The target is an Activator of Hsp90 ATPase homologue 1/2-like C-terminal domain-containing protein from Alphaproteobacteria. The site is a face of β-strands, rich in serine and threonine, together with the neighboring N-terminal loop.

Target sequence, possibly a single domain of the protein: MTPSRSTTVSRFIAAPRERIYRAFLDADAVATWLPPDTMKGIVHAFEGREGGAFSMSLVYPDDETSQPGKTSDKTDRFEGRFAKLVPDERIVWATIFDSEDEGFSGEMTVSTMLSPADGGTDVTMVCGNIPSGIRLEDNEEGCRSTLGNLAAFVGG

Starting design, an 84-residue helical minibinder: GSELMGIRELKEALEGASPEERKRLIAEFALQVLGLDEEEPLLGAFESLLDEAEDVDKQLEVILEFIEEVIPEYIEELEELDRR

The two are predicted to dock like this:
């Protein structure tokens, strides 16, 4: 059996599982911690329940010099659903890239596991079915950055 | 074609293994199927997940459900082989 295209990134976060779990189910929270620091998240749909859809755009925080009224932000759009929710333990996102390139076809999964640890939570993010057009090293770097932002958001 | 070598061979290795050895073997199986490097935090996360199961059959069920969540096509492929 040939192994799947998957990545894993782990980070200790000094916060209880419940606080981290809520940060995945709150639209304002996700809009804050998920984007890179140089971008802003805009939530279009967000149903934080199993089977719920989510959709978010990443935009530059320029003084609206981006072309207003255009759909040029489709390449930065995150769309998908909450494929599984286990309270305070696991969040599974299933995402679809909006691309005509076959290298970006299929559903990529992001499974986040929250394990209790001394003084906080060990957070492990496992990405599966990564499209062939995405380099695994780039995906790992992105996940590592996102967990860093999550740690800053829930840390305190 | 080929049978799911990891599942059958895993079950054989689990016979006679201690509870601690079974848990480790099942976690390592999941890593191999997922194509992931062995990293201590992920192994620990799998072992914690498996600690909640009451016996080896439940541990296998838990890990196969996790694999299905990450790569749903793996289970579908196995089911098609069984129909042949």
């Amino acid at each position: 059996m040939t192994p799947s295209r998957s990545t894993t990134v782990s980070r200790f976060i000094a916060a209880p599982r419940e606080r981290i779990y809520r940060a995945f189910l709150d639209a304002d929270a996700v809009a804050t911690w998920l984007p890179p620091d140089t971008m802003k998240g805009i939530v279009h749909a967000f149903e934080g329940r199993e089977g719920g859809a989510f959709s978010m755009s990443l935009v530059y925080p320029d003084d609206e010099t981006s072309q207003p009224g255009k759909t040029s932000d489709k390449t930065d759009r995150f769309e998908g659903r909450f494929a599984k929710l286990v309270p305070d333990e696991r969040i599974v996102w299933a995402t679809i890239f909006d691309s005509e390139d076959e290298g970006f076809s299929g559903e990529m999964t992001v499974s986040t596991m929250l394990s209790p640890a001394d003084g906080g939570t060990d957070v492990t993010m496992v990405c599966g079915n990564i499209p062939s057009g995405i380099r695994l090293e780039d995906n790992e770097e992105g996940c590592r950055s996102t967990l860093g932002n999550l740690a800053a958001f829930v840390g305190g | 074609g080929s049978e799911l070598m990891g599942i059958r061979e895993l079950k054989e290795a689990l016979e006679g293994a201690s509870p601690e050895e079974r848990k480790r073997l099942i976690a390592e199986f999941a890593l191999q199927v997922l194509g992931l490097d062995e990293e201590e935090p992920l192994l620990g996360a799998f072992e914690s997940l498996l600690d909640e199961a009451e016996d080896v059959d439940k541990q296998l069920e838990v890990i196969l459900e996790f694999i299905e969540e990450v790569i749903p096509e793996y289970i579908e492929e196995l089911e098609e082989l069984d129909r042949r």

Every structure and binding outcome here is computed rather than measured.

At the start, binder Ala45, Phe46 and Phe66 gather around target Met113, and binder Glu69 forms salt bridges with target Lys84 and Arg90. Binder Leu36, Pro41 and Leu42 follow the target strand from Ser6 to Ser10, while binder Leu4 and Tyr74 lie against target Met1.

The first variant has aspartate in place of binder Glu65 and glutamine in place of Glu69, and is predicted to bind less tightly than the starting design. Both positions lie in helix 4, where Glu65 only grazes target Lys84 but Glu69 pairs with Lys84 and Arg90. The variant has no reliable pose. Losing the charge at 69 is a plausible cause, though the replacements are not tested separately.

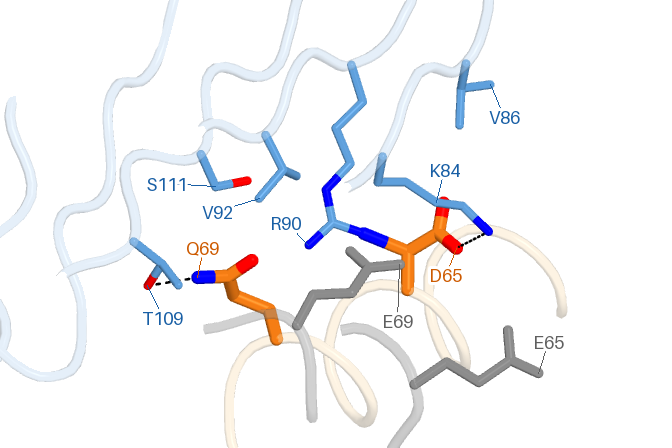
Aspartate at binder position 65 and glutamine at 69, with old side chains gray, new ones orange, and target residues, including Lys84 and Arg90, blue. In every panel, a dashed line is a polar contact in that particular model; the description keeps to bonds found in a majority of the models.

Modelling arginine in place of binder Tyr74 suggests better binding. This helix 5 residue keeps the tyrosine's contact with target Met1 and adds a hydrogen bond to the backbone of target Thr2. Binder Glu77 also gains hydrogen bonds to Thr2, while binder Leu36 leaves target Thr8. A long, flexible hydrogen-bond donor seems suited to the exposed backbone of the loop. Arg74 is carried forward.

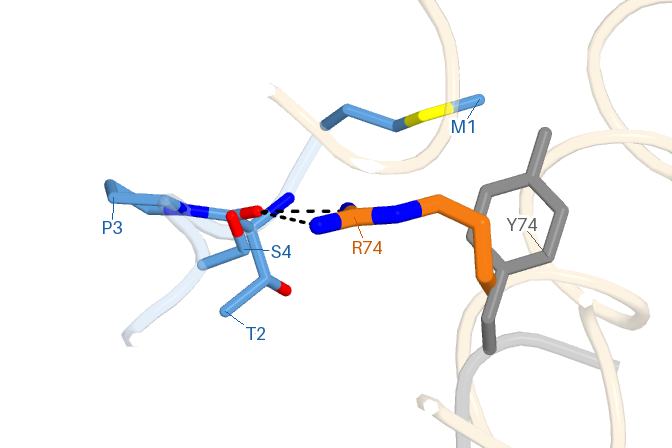
Arginine in place of binder Tyr74, with target Met1, Thr2, Pro3 and Ser4.

With asparagine in place of Val70 and isoleucine in place of Arg74, the binder is predicted to fall far short of the best design so far. Val70, in helix 4, rests on target Val126 and hydrogen-bonds through its backbone to target Thr109. The new contacts are uncertain, but an isoleucine side chain cannot reproduce the arginine's hydrogen bond.

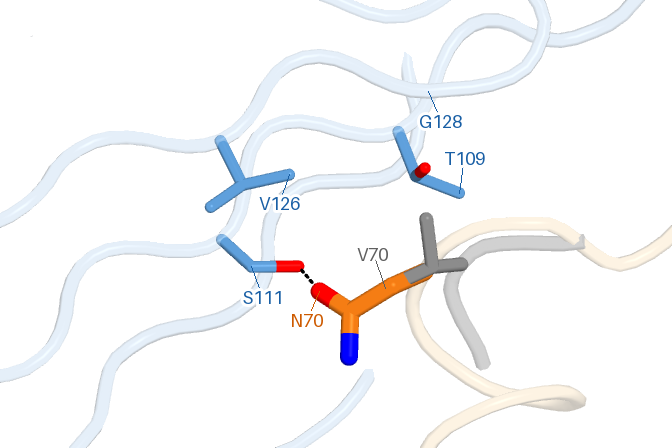
Asparagine in place of binder Val70, with target Thr109, Ser111 and Val126.

The binder next takes alanine in place of Leu4 and glutamate in place of Arg74, and its predicted affinity falls steeply. Both original residues touch target Met1, and the variant cannot be placed with confidence. Alanine has less reach than leucine, and glutamate turns a donor into an acceptor, so either could loosen the hold on the target's N-terminus.

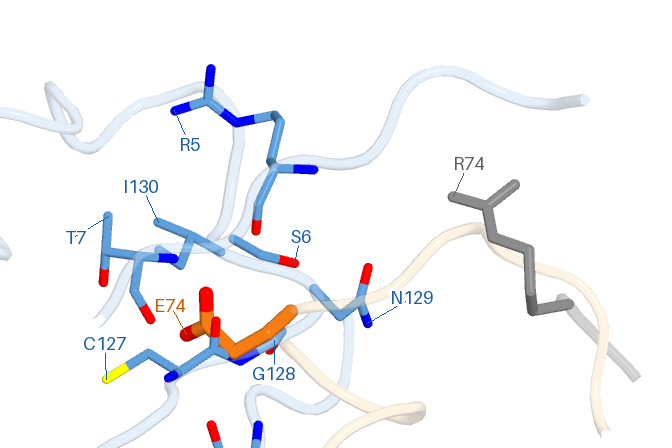
Glutamate in place of binder Arg74, overlaid on the earlier pose, with target Arg5, Ser6 and Asn129 among the residues drawn.

Histidine in place of binder Arg74, alone: computed affinity is far below that of the best design so far. No dependable pose remains to compare with the arginine's contacts at target Met1 and Thr2. Histidine can donate a hydrogen bond but is shorter and mostly neutral, which suggests that reach or charge matters here.

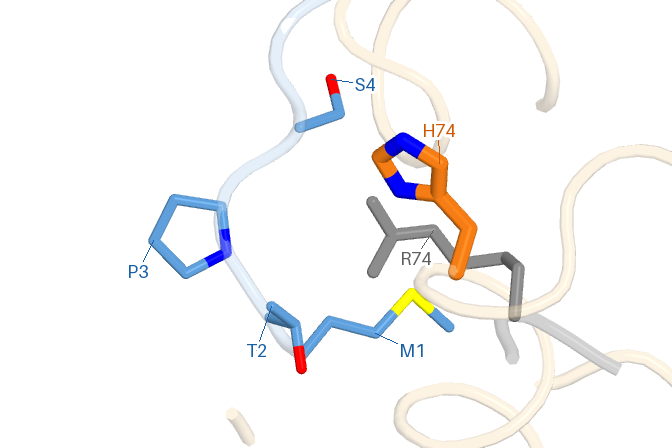
Histidine in place of binder Arg74, overlaid on the earlier pose, with target Met1 through Ser4.

Serine in place of binder Leu36, with tyrosine in place of Leu42, is predicted to be strongly unfavorable. Loop residue Leu36 covers target Ser6 and Thr7, and Leu42 in helix 3 covers target Thr8. The variant's position is unresolved. Serine may offer too little nonpolar surface, or tyrosine too much bulk, for a close fit on this strand.

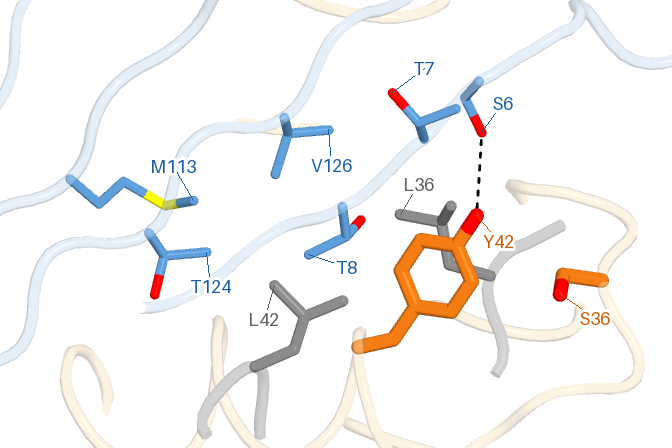
Serine at binder position 36 and tyrosine at 42, with target Ser6, Thr7, Thr8 and Thr124.

A variant with glutamine in place of binder Leu34 and asparagine in place of Val70 is expected to bind far less tightly than the best design so far. Leu34, in helix 2, hydrogen-bonds to target Ser4 through its backbone, which glutamine could in principle also do. No trustworthy pose emerges. Making these nonpolar side chains polar may disturb the binder's own packing or its contact with target Val126.

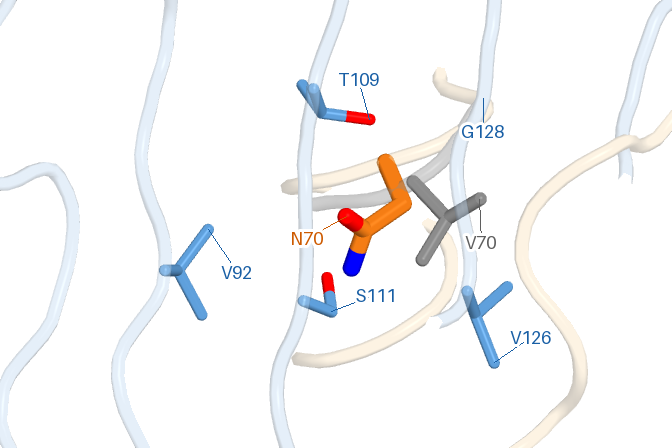
Asparagine in place of binder Val70, overlaid on the earlier pose, with target Val92, Thr109, Ser111 and Val126.

The prediction for glutamate in place of binder Leu4 suggests poorer binding. The leucine, in the binder's opening loop, lies against target Met1, while the glutamate's contacts cannot be assigned. A carboxylate is probably a poor partner for the nonpolar methionine side chain.

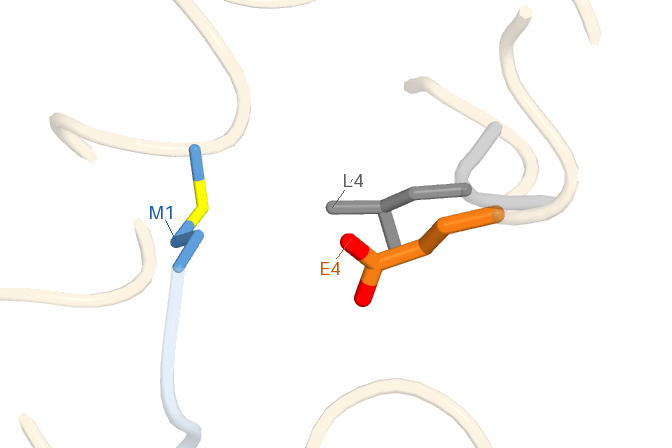
Glutamate in place of binder Leu4, with target Met1.

With asparagine in place of Glu39 and tyrosine in place of Ala45, the modelled binder appears to outbind the best design so far. Loop residue Glu39 has no steady target contact, whereas Asn39 hydrogen-bonds to target Ser10. In helix 3, Tyr45 keeps the alanine's contact with target Met113 and reaches target Arg90 with a hydrogen bond, as suits a ring with a polar tip.

The pose also shifts. Binder Leu36 regains target Thr8, binder Pro41 meets target Asp122, and binder Leu42 moves from target Thr8 to Thr124. Binder Leu4 loses target Met1, and binder Glu65 loses a salt bridge to target Lys84. The gain cannot be assigned to either replacement, and both are carried forward.

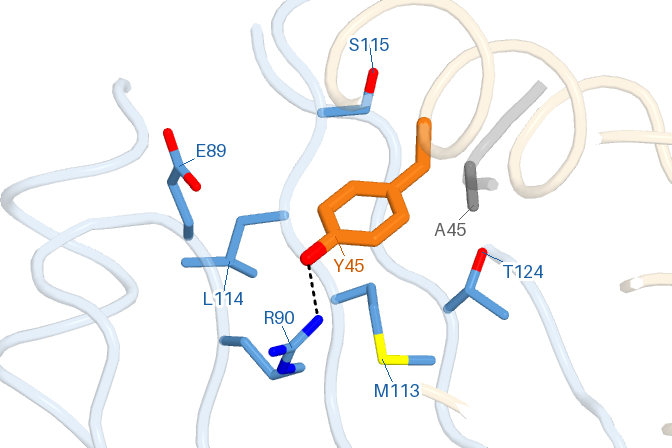
Tyrosine in place of binder Ala45, with target Glu89, Arg90 and Met113.

The binder is then given arginine in place of Glu69 and leucine in place of Val70, and its computed affinity drops sharply. No convincing complex results. Arginine would put a positive charge where glutamate pairs with target Lys84 and Arg90, and leucine may crowd the spot where valine meets target Ser111 and Val126.

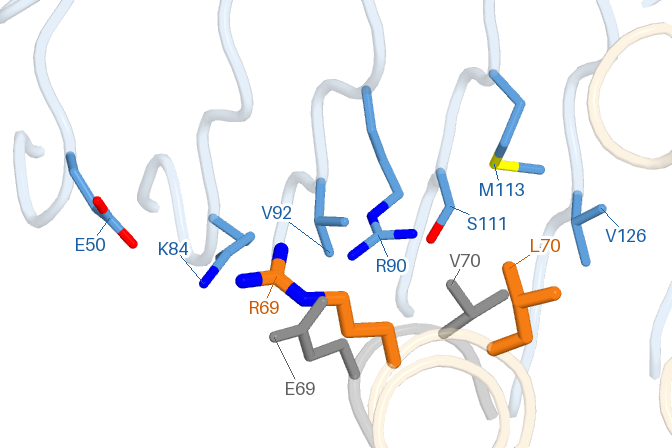
Arginine at binder position 69 and leucine at 70, overlaid on the earlier pose, with target Lys84, Arg90, Ser111 and Val126.

Serine in place of binder Val70 and methionine in place of Ile71: predicted affinity is greatly increased over the best design so far. Ser70 keeps the backbone hydrogen bond to target Thr109 but gives up the valine's packing. In the following loop, Ile71 only brushes target Ser4 and Ser6, whereas Met71 settles against target Ser6 and Gly128. A flexible, unbranched chain may fit well over these small residues, perhaps helped by a smaller neighbor, but neither replacement is isolated.

Elsewhere, binder Leu4 and Val33 gain contact with target Met1, and the backbone of binder Leu34 bonds to target Ser4, while binder Glu73 loses its hold on target Asn129. Ser70 and Met71 are both kept.

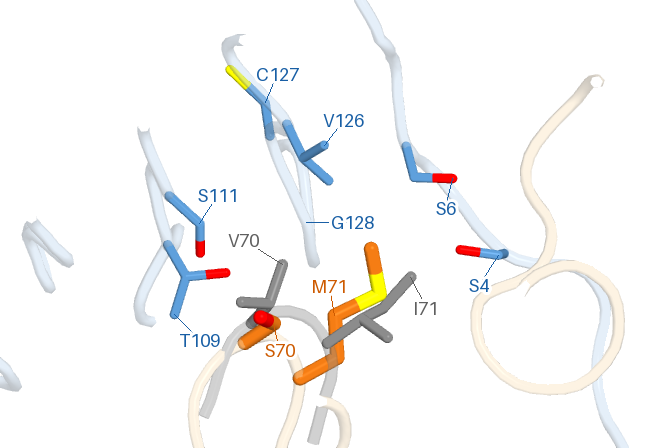
Serine at binder position 70 and methionine at 71, with target Ser6, Thr109, Val126 and Gly128.

Isoleucine in place of binder Leu42, with aspartate in place of Glu69, is computed to be highly unfavorable. Leu42 sits against target Thr124, but Ile42 only skims target Met113, Thr124 and Val126. Asp69 retains the salt bridges to target Lys84 and Arg90, and binder Glu65 gains one to Lys84. Looser packing at 42 may contribute, though the contacts hardly explain so large a loss.

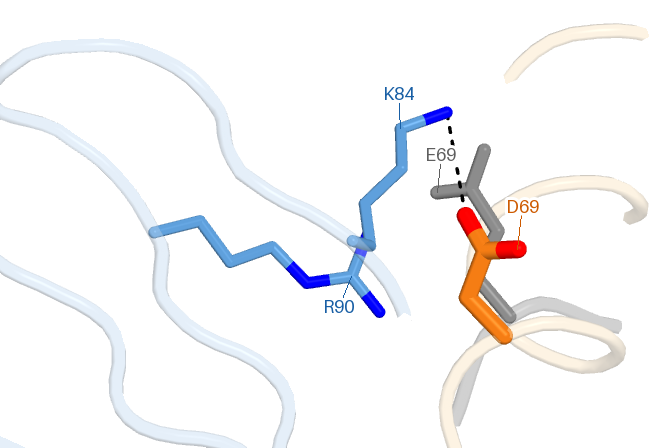
Aspartate in place of binder Glu69, with target Lys84 and Arg90.

Taken alone, phenylalanine in place of binder Leu78 gives a variant predicted to bind much less tightly than the best design so far. Leu78, in helix 5, makes only marginal contact with target Met1, and the variant has no reliable pose. The contacts do not explain this result, although a ring might disrupt the binder's own packing.

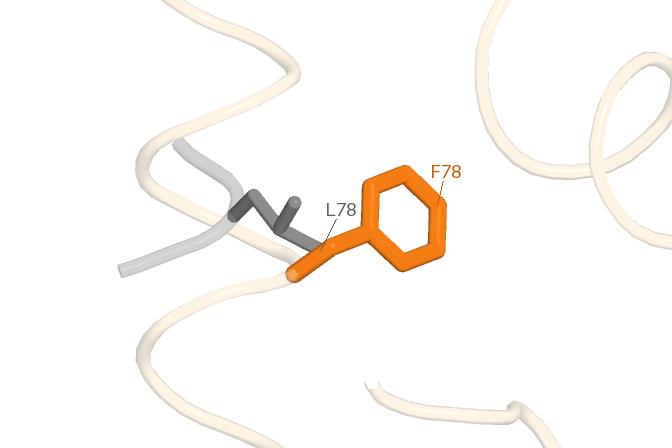
Phenylalanine in place of binder Leu78, with no target residue near enough to draw.

Modelling lysine in place of binder Glu69 and arginine in place of Glu73 suggests far poorer binding. Glu73, in helix 5, now scarcely reaches target Asn129, while Glu69 still pairs with target Lys84 and Arg90. The new arrangement is uncertain, but charge repulsion at 69 would fit both this result and that of the earlier variant with arginine there.

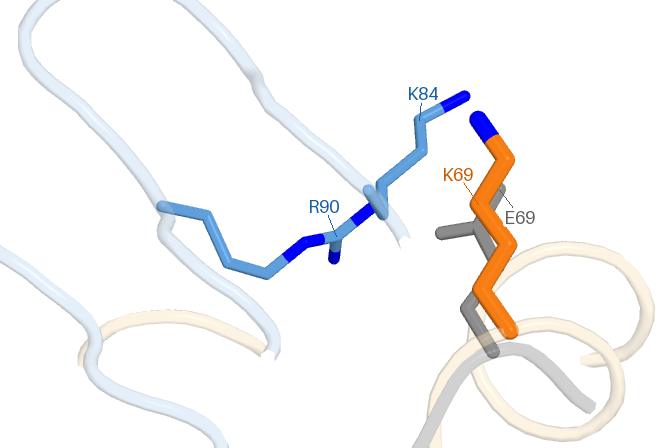
Lysine in place of binder Glu69, overlaid on the earlier pose, with target Lys84 and Arg90.

With glutamate back in place of Asn39, the binder is predicted to underperform the best design so far by a wide margin. Both side chains touch target Thr8 and hydrogen-bond to target Ser10, so local contacts do not explain the difference. Farther off, binder Val33 loses target Met1, and binder Glu77 loses its bond to the backbone of target Thr2. This variant isolates a preference for asparagine, possibly because it is shorter and uncharged.

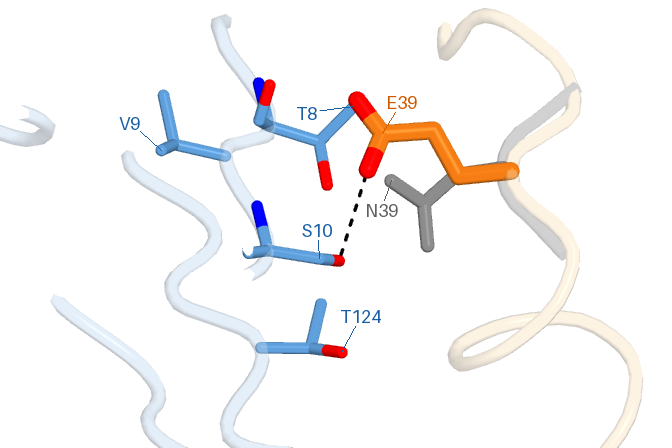
Glutamate in place of binder Asn39, with target Thr8, Val9, Ser10 and Thr124.

The binder next receives lysine in place of Tyr45 and leucine in place of Phe66, and its expected affinity falls a long way. In the best design so far, Tyr45 lies against target Glu89 and Met113 and now hydrogen-bonds to Glu89, while Phe66 in helix 4 covers target Arg90 and Met113. The variant cannot be positioned reliably. Removing these rings probably leaves Met113 poorly covered.

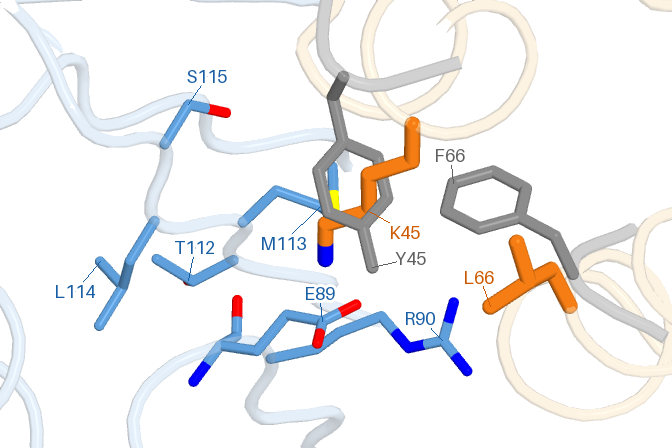
Lysine at binder position 45 and leucine at 66, overlaid on the earlier pose, with target Glu89, Arg90 and Met113.

Methionine in place of binder Gly1: predicted affinity roughly matches the best design so far. The glycine makes a backbone-to-backbone hydrogen bond with target Met1, while the new residue has no lasting target contact, and binder Val33 also leaves target Met1. These contacts therefore seem dispensable. The replacement is not carried forward.

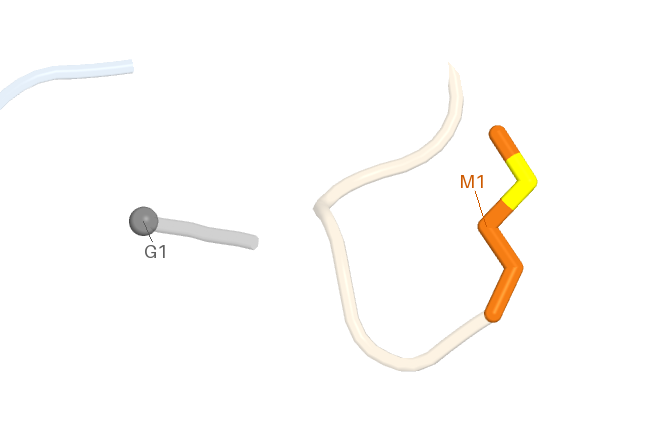
Methionine in place of binder Gly1, with the old binder overlaid on the new pose and no target residue near enough to draw.

Proline in place of binder Asn39, with alanine in place of Tyr45, is predicted to be very unfavorable. No clear pose is found. Proline lacks the side-chain amide available for bonding to target Ser10 and constrains the loop, while alanine cannot make the tyrosine's bond to target Glu89. Either could account for the loss.

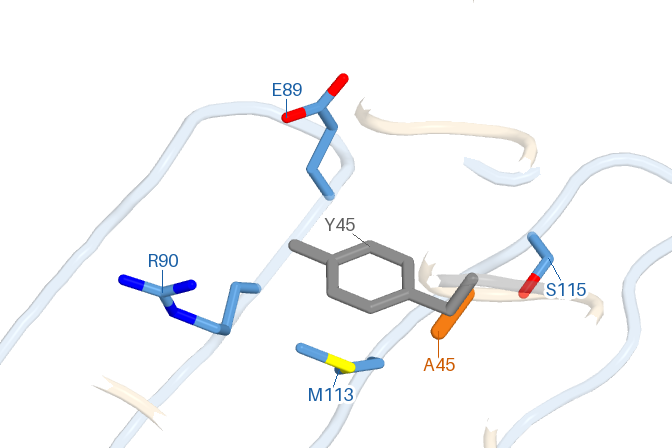
Alanine in place of binder Tyr45, with target Glu89, Arg90, Met113 and Ser115.

The best design overall carries Asn39, Tyr45, Ser70, Met71 and Arg74, and is predicted to bind far better than the start.

Final sequence: GSELMGIRELKEALEGASPEERKRLIAEFALQVLGLDENEPLLGYFESLLDEAEDVDKQLEVILEFIEESMPERIEELEELDRR

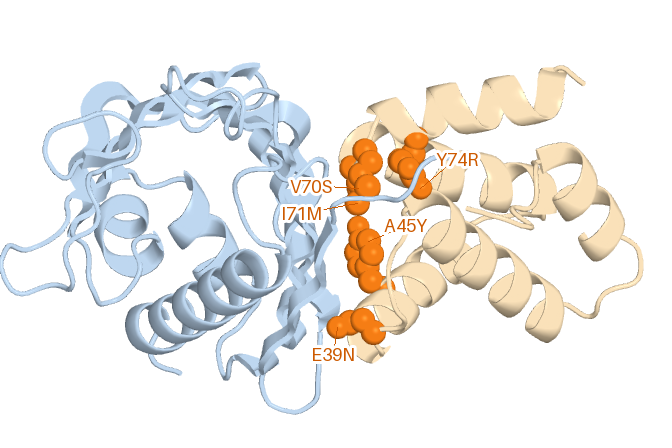
The whole final complex, with the target pale blue, the binder pale orange, and side chains that differ from the start as orange spheres.

Against this target, the predictions favor aromatic side chains at binder positions 45 and 66 over target Met113, and glutamate at 69 facing target Lys84 and Arg90. Across the strands they favor leucines at binder positions 36 and 42, a neutral asparagine at 39 beside target Ser10, and the pairing of a small serine at 70 with a flexible methionine at 71 over target Ser6 and Gly128. At the target's N-terminal loop, they favor arginine at binder position 74 bonding to the backbone, supported by binder Glu77 and a nonpolar Leu4.

Single replacements argue against histidine or tyrosine at binder position 74, glutamate at 4 or 39, and phenylalanine at 78. Less directly, because the evidence comes from paired replacements, the predictions disfavor removing or reversing the charge at 69, placing asparagine or leucine at 70, changing the leucines at 36 and 42, and giving up the rings around target Met113.